Interviewer: The target is the cellobiose-specific IIA component of the Spiroplasma PTS system: MEKINLEEVSMFIISSAGIAKSNAILAIKAAKKLEFEKAEELLKIAEQEMINAHHAHFEVVSREATGKQLDFKLLFVHAEDQFLTTQAMIDLSKEMIEMYKIVHKK

The starting antibody Fv is: VH: QVQLQQSGTELMRPGASVKISCKAFGYDFTDYNINWMKQRPGQGLDWIGYINSGNGDTTNNRKFKGKATLTVDRSSSTAYMELSSLTSEDSAVYYCARSPEGGLFFDYWGQGTLVTVSA VL: DIVLTQSPTYLAVSLGQRATISCRASESVQGKYPPYLHWYQQKPGQPPKLLIYRGSSLQSGIPARFSGSGSRTDFTLTINPVETDDVATYYCQQGKSLPVTFGSGTKLEIK

Here is the predicted structure of the unmutated complex.
């Protein structure tokens, strides 16, 4: 088993979450303009990047669960914070986009 | 929408200093790094460095050490690059571009600032 | 510093055909995850525009006729089919190691 470079994993999670957050916000803005196909495209990209972040995060957690010790890094705590807050933002973005669809179909 | 708006064309004398601004719109300025690139006419791109908009930490290409100084003003969502001791070799278009924290690729770019240094 | 060598320098392609642009790195830009190799399009008087990040990921708003492939040191940008809007210079860029470096560029023309 290759050693985990926790710095590289953390940077990947952080940047993937950043891409996801940016696209989720742009999706809401597109829905506000009634551009729902564009909003769905942007949200799909955001969700894919969160899947990428989740796989990297799961790799670290599964390594610790098998008893292999990892050095603590504040950078990884930052990566967890970005991952979790971005997932919440995406969940809210989905609800906001759905609300715009409902309001304008009336 | 995400936008980076740069300051206008600069006509400069050798030995002077110039400060270029890059104002960010449409996203949380503190979530991304601002990078700077140099492009001489008809030529490729040189990376100058980046600044973390959240804490002001910089990482510079040693090729530009002592030439370029990067700063941010978080209250105005604006990044700055100061070029010192200008020579004709500094004549170029300069771009700012954002990159996600932890990544070094540039998803949105400013329009560019032309700096011309002439005797 | 990682040197990125693009080929060809100039490329002329008929409308509707496939354009293939290569980027070779002087050392591997592959990490544990997707490669740290990215592609940009630049039209005269405009800033570069991100097309492909991390080897093969399509940037939002970029048409699906652009694609990226490759690993380690050898990467390819493919445009299929080529359209008139694609007349531009294309750059690869690595973000594996500091300093960040760009390829020398490939000019695409319609013949």
């Amino acid at each position: 088993m290759e050693k985990i470079n926790l710095e590289e994993v953390s940077m990947f999670i952080i940047s993937s979450a950043g891409i996801a957050k940016s696209n989720a916000i742009l999706a809401i803005k597109a829905a506000k303009k009634l551009e729902f196909e564009k909003a769905e495209e942007l949200l799909k990209i955001a969700e894919q990047e969160m899947i990428n972040a989740h796989h990297a995060h799961f790799e670290v957690v599964s390594r610790e669960a098998t008893g292999k010790q990892l050095d603590f890094k504040l950078l990884f705590v930052h990566a967890e914070d970005q991952f979790l807050t971005t997932q919440a933002m995406i969940d809210l973005s989905k609800e906001m986009i759905e609300m715009y669809k409902i309001v304008h179909k009336k | 929408q995400v936008q980076l708006q740069q300051s206008g064309t600069e006509l400069m004398r050798p030995g002077a200093s110039v400060k270029i601004s890059c104002k960010a719109f449409g996203y949380d300025f503190t979530d991304y790094n601002i990078n700077w690139m140099k492009q001489r006419p008809g030529q490729g791109l040189d990376w100058i460095g980046y600044i973390n908009s959240g804490n002001g930490d910089t990482t510079n290409n040693r090729k530009f050490k002592g030439k370029a100084t990067l700063t941010v003003d978080r209250s105005s969502s604006t990044a700055y690059m100061e070029l010192s001791s200008l020579t004709s070799e500094d004549s170029a278009v300069y771009y700012c571009a954002r990159s996600p924290e932890g990544g070094l690729f540039f998803d949105y770019w400013g329009q560019g600032t032309l700096v011309t240094v002439s005797a | 510093d990682i040197v990125l060598t693009q080929s060809p320098t100039y490329l002329a392609v008929s409308l509707g055909q496939r354009a293939t642009i290569s980027c070779r790195a002087s050392e591997s830009v592959q990490g544990k995850y997707p490669p740290y190799l990215h592609w940009y399009q630049q039209k005269p008087g405009q800033p570069p525009k991100l097309l492909i990040y991390r080897g093969s990921s399509l940037q939002s708003g970029i048409p699906a006729r652009f694609s990226g492939s490759g690993s380690r040191t050898d990467f390819t940008l493919t445009i299929n089919p080529v359209e008139t809007d694609d007349v531009a210079t294309y750059y690869c860029q690595q973000g594996k190691s500091l300093p960040v470096t760009f390829g020398s560029g490939t000019k695409l023309e319609i013949k």

Designer: Every structure and outcome here is computed rather than measured, so treat each as likely but unverified.

Interviewer: Numbering each chain sequentially, the first change is light-chain Y33->R. This CDR-L1 tyrosine rests against target V9, F12 and A56. Is the variant a predicted improvement?

Designer: No, it's a predicted step backward. Arginine keeps target F12 and A56 but loses V9. It forms a salt bridge with target E59 while light-chain K32 loses its own, so it probably sacrifices packing just to replace an existing charge pair. The starting sequence remains the working design.

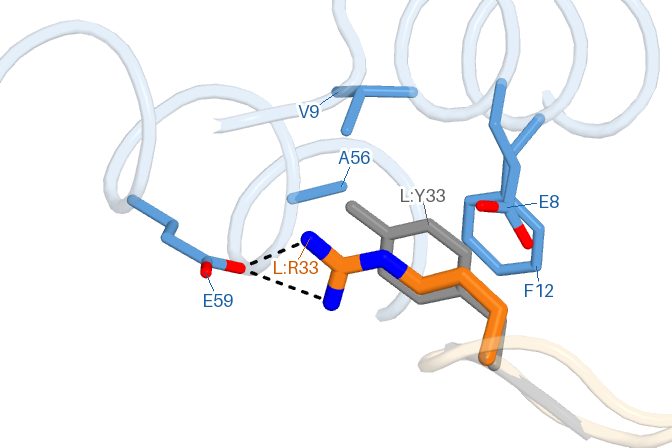
Light-chain Y33->R, with the old side chain gray, the new one orange, and target E8, V9, F12, A56 and E59 blue. The close-ups each come from a single predicted structure, whose polar contacts are dashed; the text counts only contacts that most of the models share.

Interviewer: Next is heavy-chain G26->D + F105->Y + Y108->L. The G26 backbone in CDR-H1 hydrogen-bonds to target K29. In CDR-H3, F105 lies against target I19 and Y108 grazes target L26. Is the modelled effect on affinity positive, negative or null?

Designer: Strongly negative in the prediction, so the changes are dropped. The antibody can't be placed on the target with confidence, which leaves no contacts to interpret and no single change to blame.

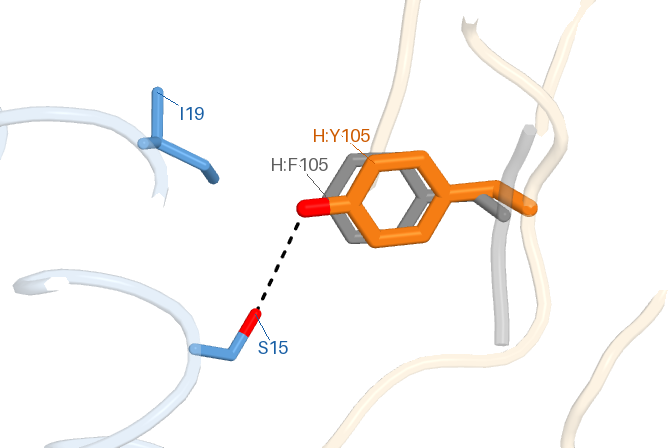
Heavy-chain F105->Y beside target S15 and I19.

Interviewer: Light-chain Y33->W puts a larger ring where tyrosine meets target V9, F12 and A56. What happens to binding?

Designer: It's predicted to stay put, and tyrosine remains. Tryptophan covers the same residues, suggesting that this nonpolar patch suits an aromatic ring but offers nothing for extra size.

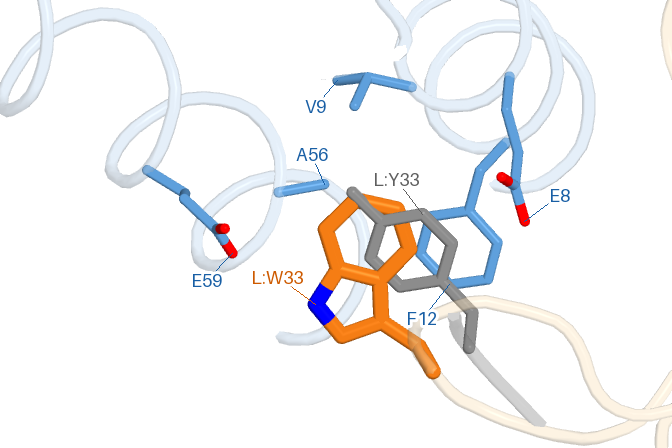
Light-chain Y33->W near target V9, F12 and A56.

Interviewer: Heavy-chain P100, in CDR-H3, sits against target S15. Is predicted binding better after P100->V, or not?

Designer: Better, yes, and valine joins the working design. It keeps target S15 and also reaches G18 and I19, although heavy-chain Y32 loses its hydrogen bond to the target G18 backbone. The branched, nonpolar side chain probably fits the shallow spot that glycine leaves on the helix.

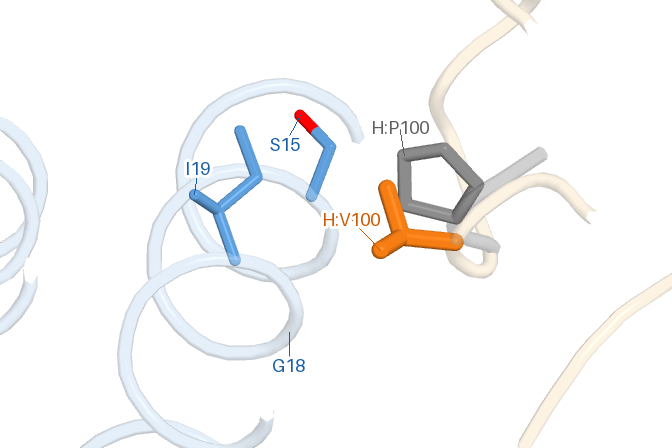
Heavy-chain P100->V with target S15, G18 and I19.

Interviewer: Now take heavy-chain R98->K + heavy-chain V100->D + light-chain Y33->T. On the target, the arginine hydrogen-bonds to S22, the valine covers S15, G18 and I19, and the tyrosine meets V9, F12 and A56. Could this boost binding?

Designer: No, it's expected to reduce binding sharply, and the working design stands. No reliable bound arrangement emerges. Burying aspartate beside target I19 could be costly, but this design can't separate that from the other changes.

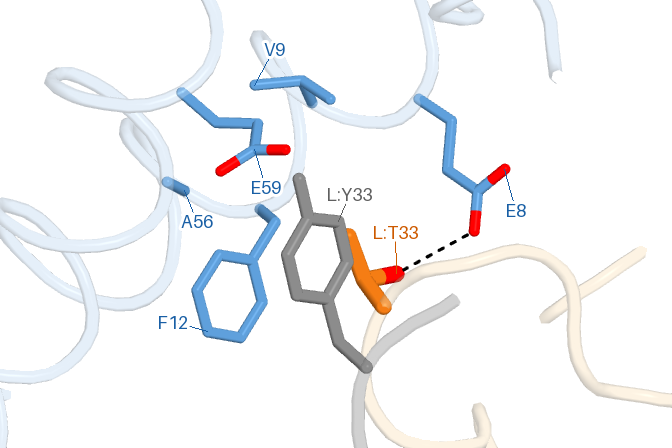
Light-chain Y33->T near target V9, F12 and A56.

Interviewer: Heavy-chain E101, in CDR-H3, leans on target I14 and H78, hydrogen-bonds to that histidine, and shares a backbone-to-backbone hydrogen bond with target S15. Is E101->G predicted to improve on the working design?

Designer: No, it's a large step backward, so glutamate stays. Glycine only brushes target M11 and I14. Removing the side chain takes away both packing and a polar partner for the histidine, and may also loosen the loop.

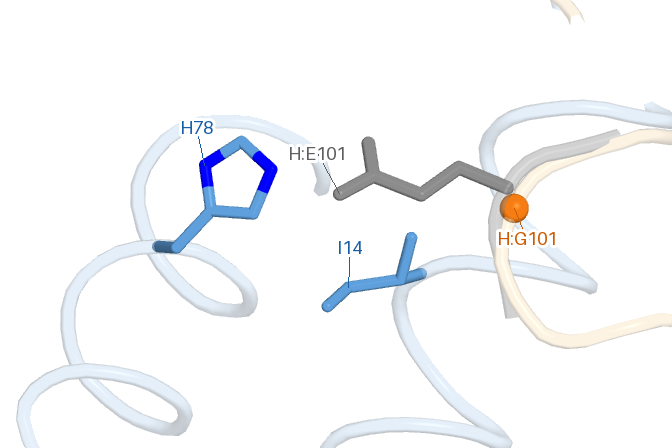
Heavy-chain E101->G with target I14 and H78.

Interviewer: Consider heavy-chain D31->E + light-chain P34->F + light-chain Y53->L. The CDR-H1 aspartate forms a salt bridge with target K21, and the CDR-L1 proline touches target F12. The framework tyrosine lies against target I19 and E49, hydrogen-bonding to the latter. Is this an improvement?

Designer: No, predicted binding is worse, and none is kept. Glutamate preserves the salt bridge and phenylalanine still meets target F12, though light-chain R54 loses its contact there. Leucine gives up target E49 and hardly reaches I19. Either loss could matter, but neither is isolated.

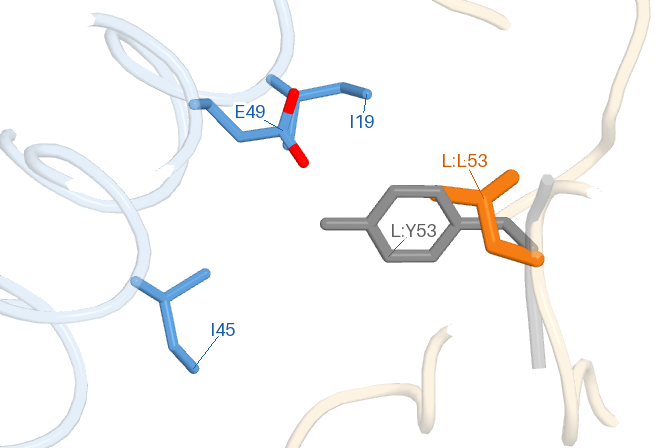
Light-chain Y53->L beside target I19, I45 and E49.

Interviewer: Heavy-chain R98->D reverses the charge of the CDR-H3 residue that hydrogen-bonds to target S22. Is the computed effect on affinity positive, negative or null?

Designer: Negative by a wide margin, so arginine stays. Aspartate makes no lasting target contact and is probably too short to reach the serine. Reversing the charge at the loop's base may also disturb its shape.

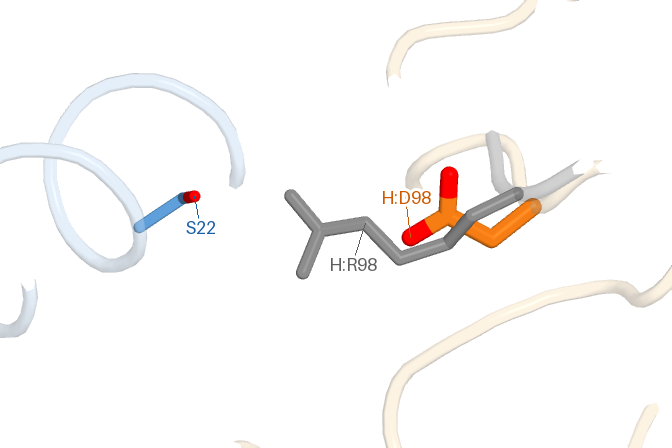
Heavy-chain R98->D with target S22.

Interviewer: Light-chain K96, in CDR-L3, has no consistent contact with the target. What happens to binding with K96->R?

Designer: It's predicted to hold level, and the change isn't adopted. Arginine gains a salt bridge with target E8 while light-chain Y36 loses its hydrogen bond to the same residue. The gain and loss plausibly cancel.

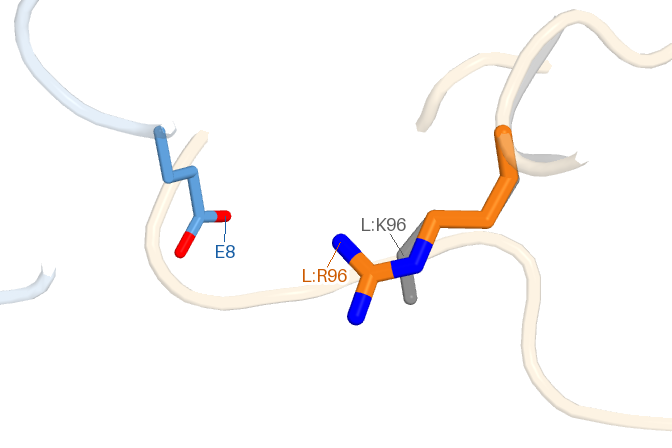
Light-chain K96->R with target E8.

Interviewer: Heavy-chain Y32, in CDR-H1, now only skims target G18, K21 and S22. Is binding better after Y32->R, or not?

Designer: Not. It's predicted to be far worse and is discarded. Arginine just grazes target S22, and heavy-chain G26, D31 and R98 lose their bonds to target K29, K21 and S22. Light-chain K32 gains a salt bridge with target E2, and light-chain S60 a hydrogen bond to target N23. That suggests the antibody shifts, perhaps because the added positive charge sits badly near target K21.

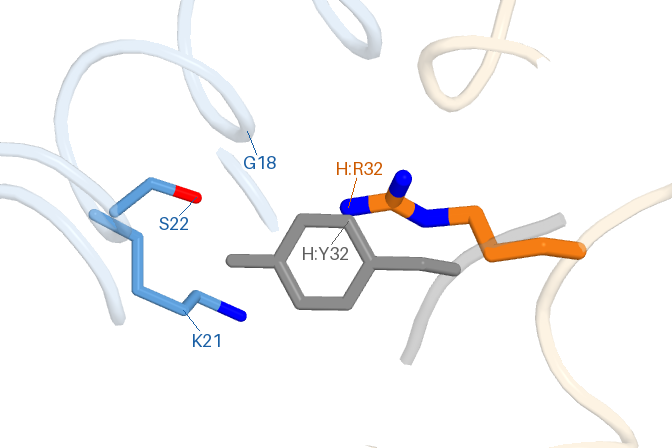
Heavy-chain Y32->R near target G18, K21 and S22.

Interviewer: Heavy-chain Y32->F removes only the hydroxyl from that same lightly touching ring. Could it boost binding?

Designer: No, modelled binding stays level, so the working design keeps tyrosine. Phenylalanine brushes target G18 and S22. The hydroxyl seems dispensable, which fits with the hydrogen bond to target G18 being gone already.

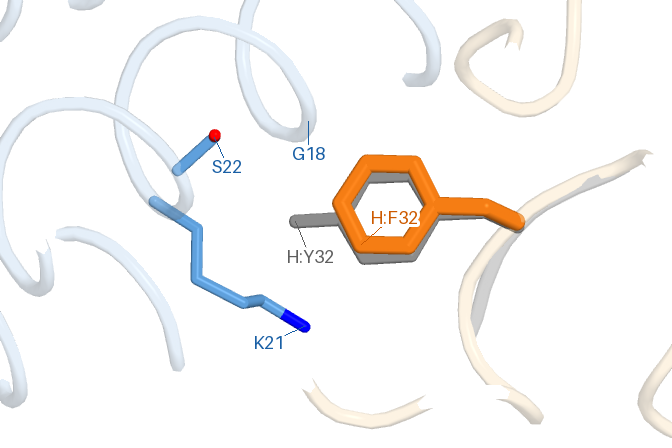
Heavy-chain Y32->F near target G18, K21 and S22.

Interviewer: Light-chain V100, in CDR-L3, makes no stable target contact. Is light-chain V100->A predicted to improve on the working design?

Designer: No, it's roughly equal and isn't carried forward. Alanine doesn't engage the target either, so trimming this side chain probably leaves the interface alone.

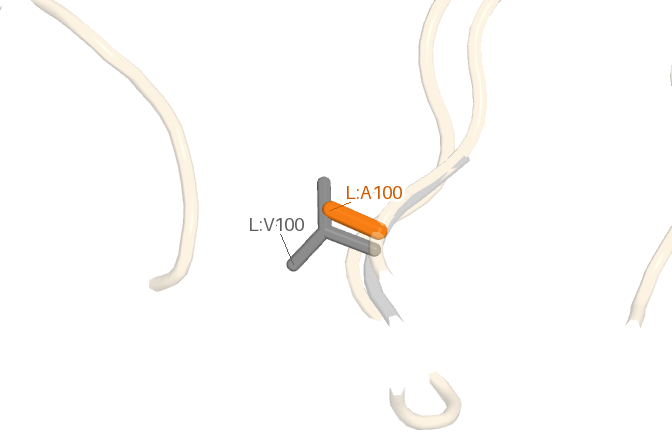
Light-chain V100->A, with no target residue close enough to draw.

Interviewer: Next comes heavy-chain Y32->F + heavy-chain Y108->R + light-chain R54->K. The first tyrosine skims target G18, K21 and S22, the second target L26. The CDR-L2 arginine rests on target F12, hydrogen-bonds to S15 and S16, and pairs with E49. Is this an improvement?

Designer: No, it's a predicted step backward and is set aside. Phenylalanine grazes target S22, and the new arginine target L26. Lysine keeps the polar bonds but loses target F12. Light-chain Y36 also loses its bond to target E8, and light-chain Y53 its packing against target E49. Lysine may be a poor substitute for arginine's flat end, but heavy-chain Y108->R could also be responsible.

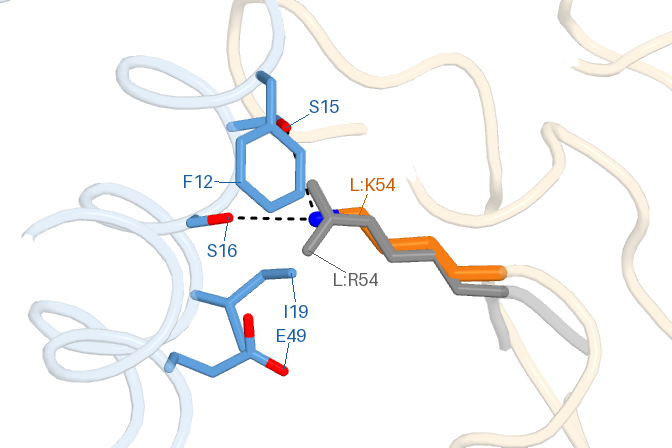
Light-chain R54->K among target F12, S15, S16, I19 and E49.

Interviewer: Take heavy-chain Y32->F + heavy-chain N55->T + light-chain P34->V. The tyrosine skims target G18, K21 and S22, the CDR-H2 asparagine has no regular target contact, and the proline touches target F12. Is the predicted effect on affinity positive, negative or null?

Designer: Positive, and all three enter the working design. Phenylalanine now settles against target S22, valine keeps target F12, and threonine still finds no steady partner. Light-chain K32 gains packing with target V9, while light-chain Y36 loses its bond to target E8. A closer fit may explain the gain. Y32->F alone is neutral, so it apparently takes another of the changes or their combination.

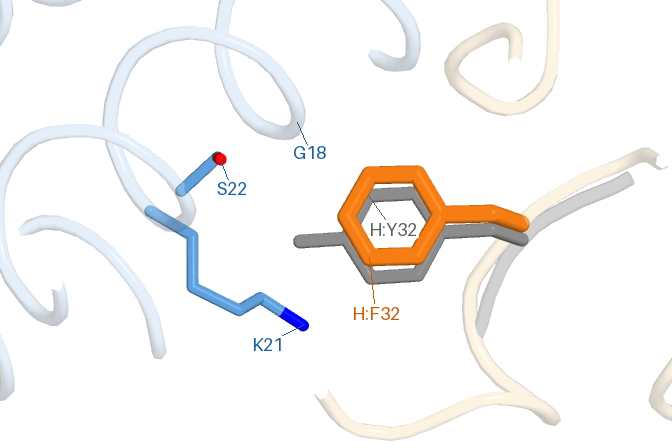
Heavy-chain Y32->F beside target G18, K21 and S22.

Interviewer: What about heavy-chain E101->N + heavy-chain Y108->H + light-chain S60->M? The glutamate contacts target I14 and H78, hydrogen-bonding to the histidine. The tyrosine grazes target L26, and the CDR-L2 serine brushes target N23, L42 and I45. Could this boost binding?

Designer: No, it's expected to reduce binding, so none is kept. Methionine nestles against target E41, L42 and I45, but asparagine holds only target I14, and the new histidine has no lasting contact. Losing target H78 may outweigh the added packing. That would agree with heavy-chain E101->G, though the changes here aren't separated.

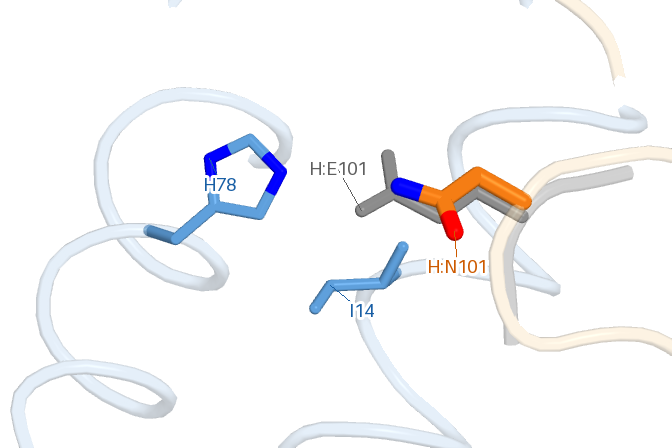
Heavy-chain E101->N with target I14 and H78.

Interviewer: Which design comes out best overall?

Designer: The one with heavy-chain Y32->F + N55->T + P100->V and light-chain P34->V. It's predicted to bind far better than the start, with a confidently modelled interface: VH: QVQLQQSGTELMRPGASVKISCKAFGYDFTDFNINWMKQRPGQGLDWIGYINSGTGDTTNNRKFKGKATLTVDRSSSTAYMELSSLTSEDSAVYYCARSVEGGLFFDYWGQGTLVTVSA VL: DIVLTQSPTYLAVSLGQRATISCRASESVQGKYVPYLHWYQQKPGQPPKLLIYRGSSLQSGIPARFSGSGSRTDFTLTINPVETDDVATYYCQQGKSLPVTFGSGTKLEIK

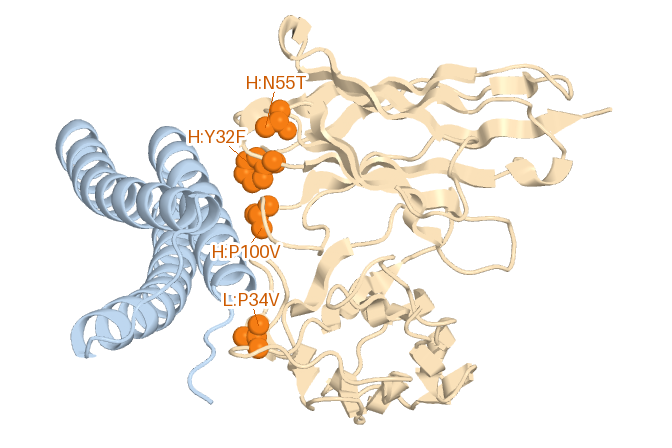
The final complex, with the target pale blue, the binder pale orange, and side chains that differ from the start as orange spheres.

Interviewer: So what does this target want from a binder?

Designer: The predictions favor close nonpolar packing along its helical face, flanked by polar anchors. On the heavy chain, that means valine at 100 over target S15, G18 and I19, glutamate at 101 reaching target H78, arginine at 98 reaching target S22, and an uncharged aromatic ring at 32. The best design also retains heavy-chain G26, D31 and F105 against target K29, K21 and I19.

On the light chain, they favor an aromatic ring at 33 and accept a compact nonpolar residue at 34, both against target F12. Light-chain Y53 and R54 look worth keeping around target E49, though that evidence comes from combined changes.

They argue against shortening heavy-chain R98 or E101, and against putting arginine at heavy-chain 32 or light-chain 33. A new salt bridge also brings no predicted gain here when it displaces a neighbor's bond to the same target residue.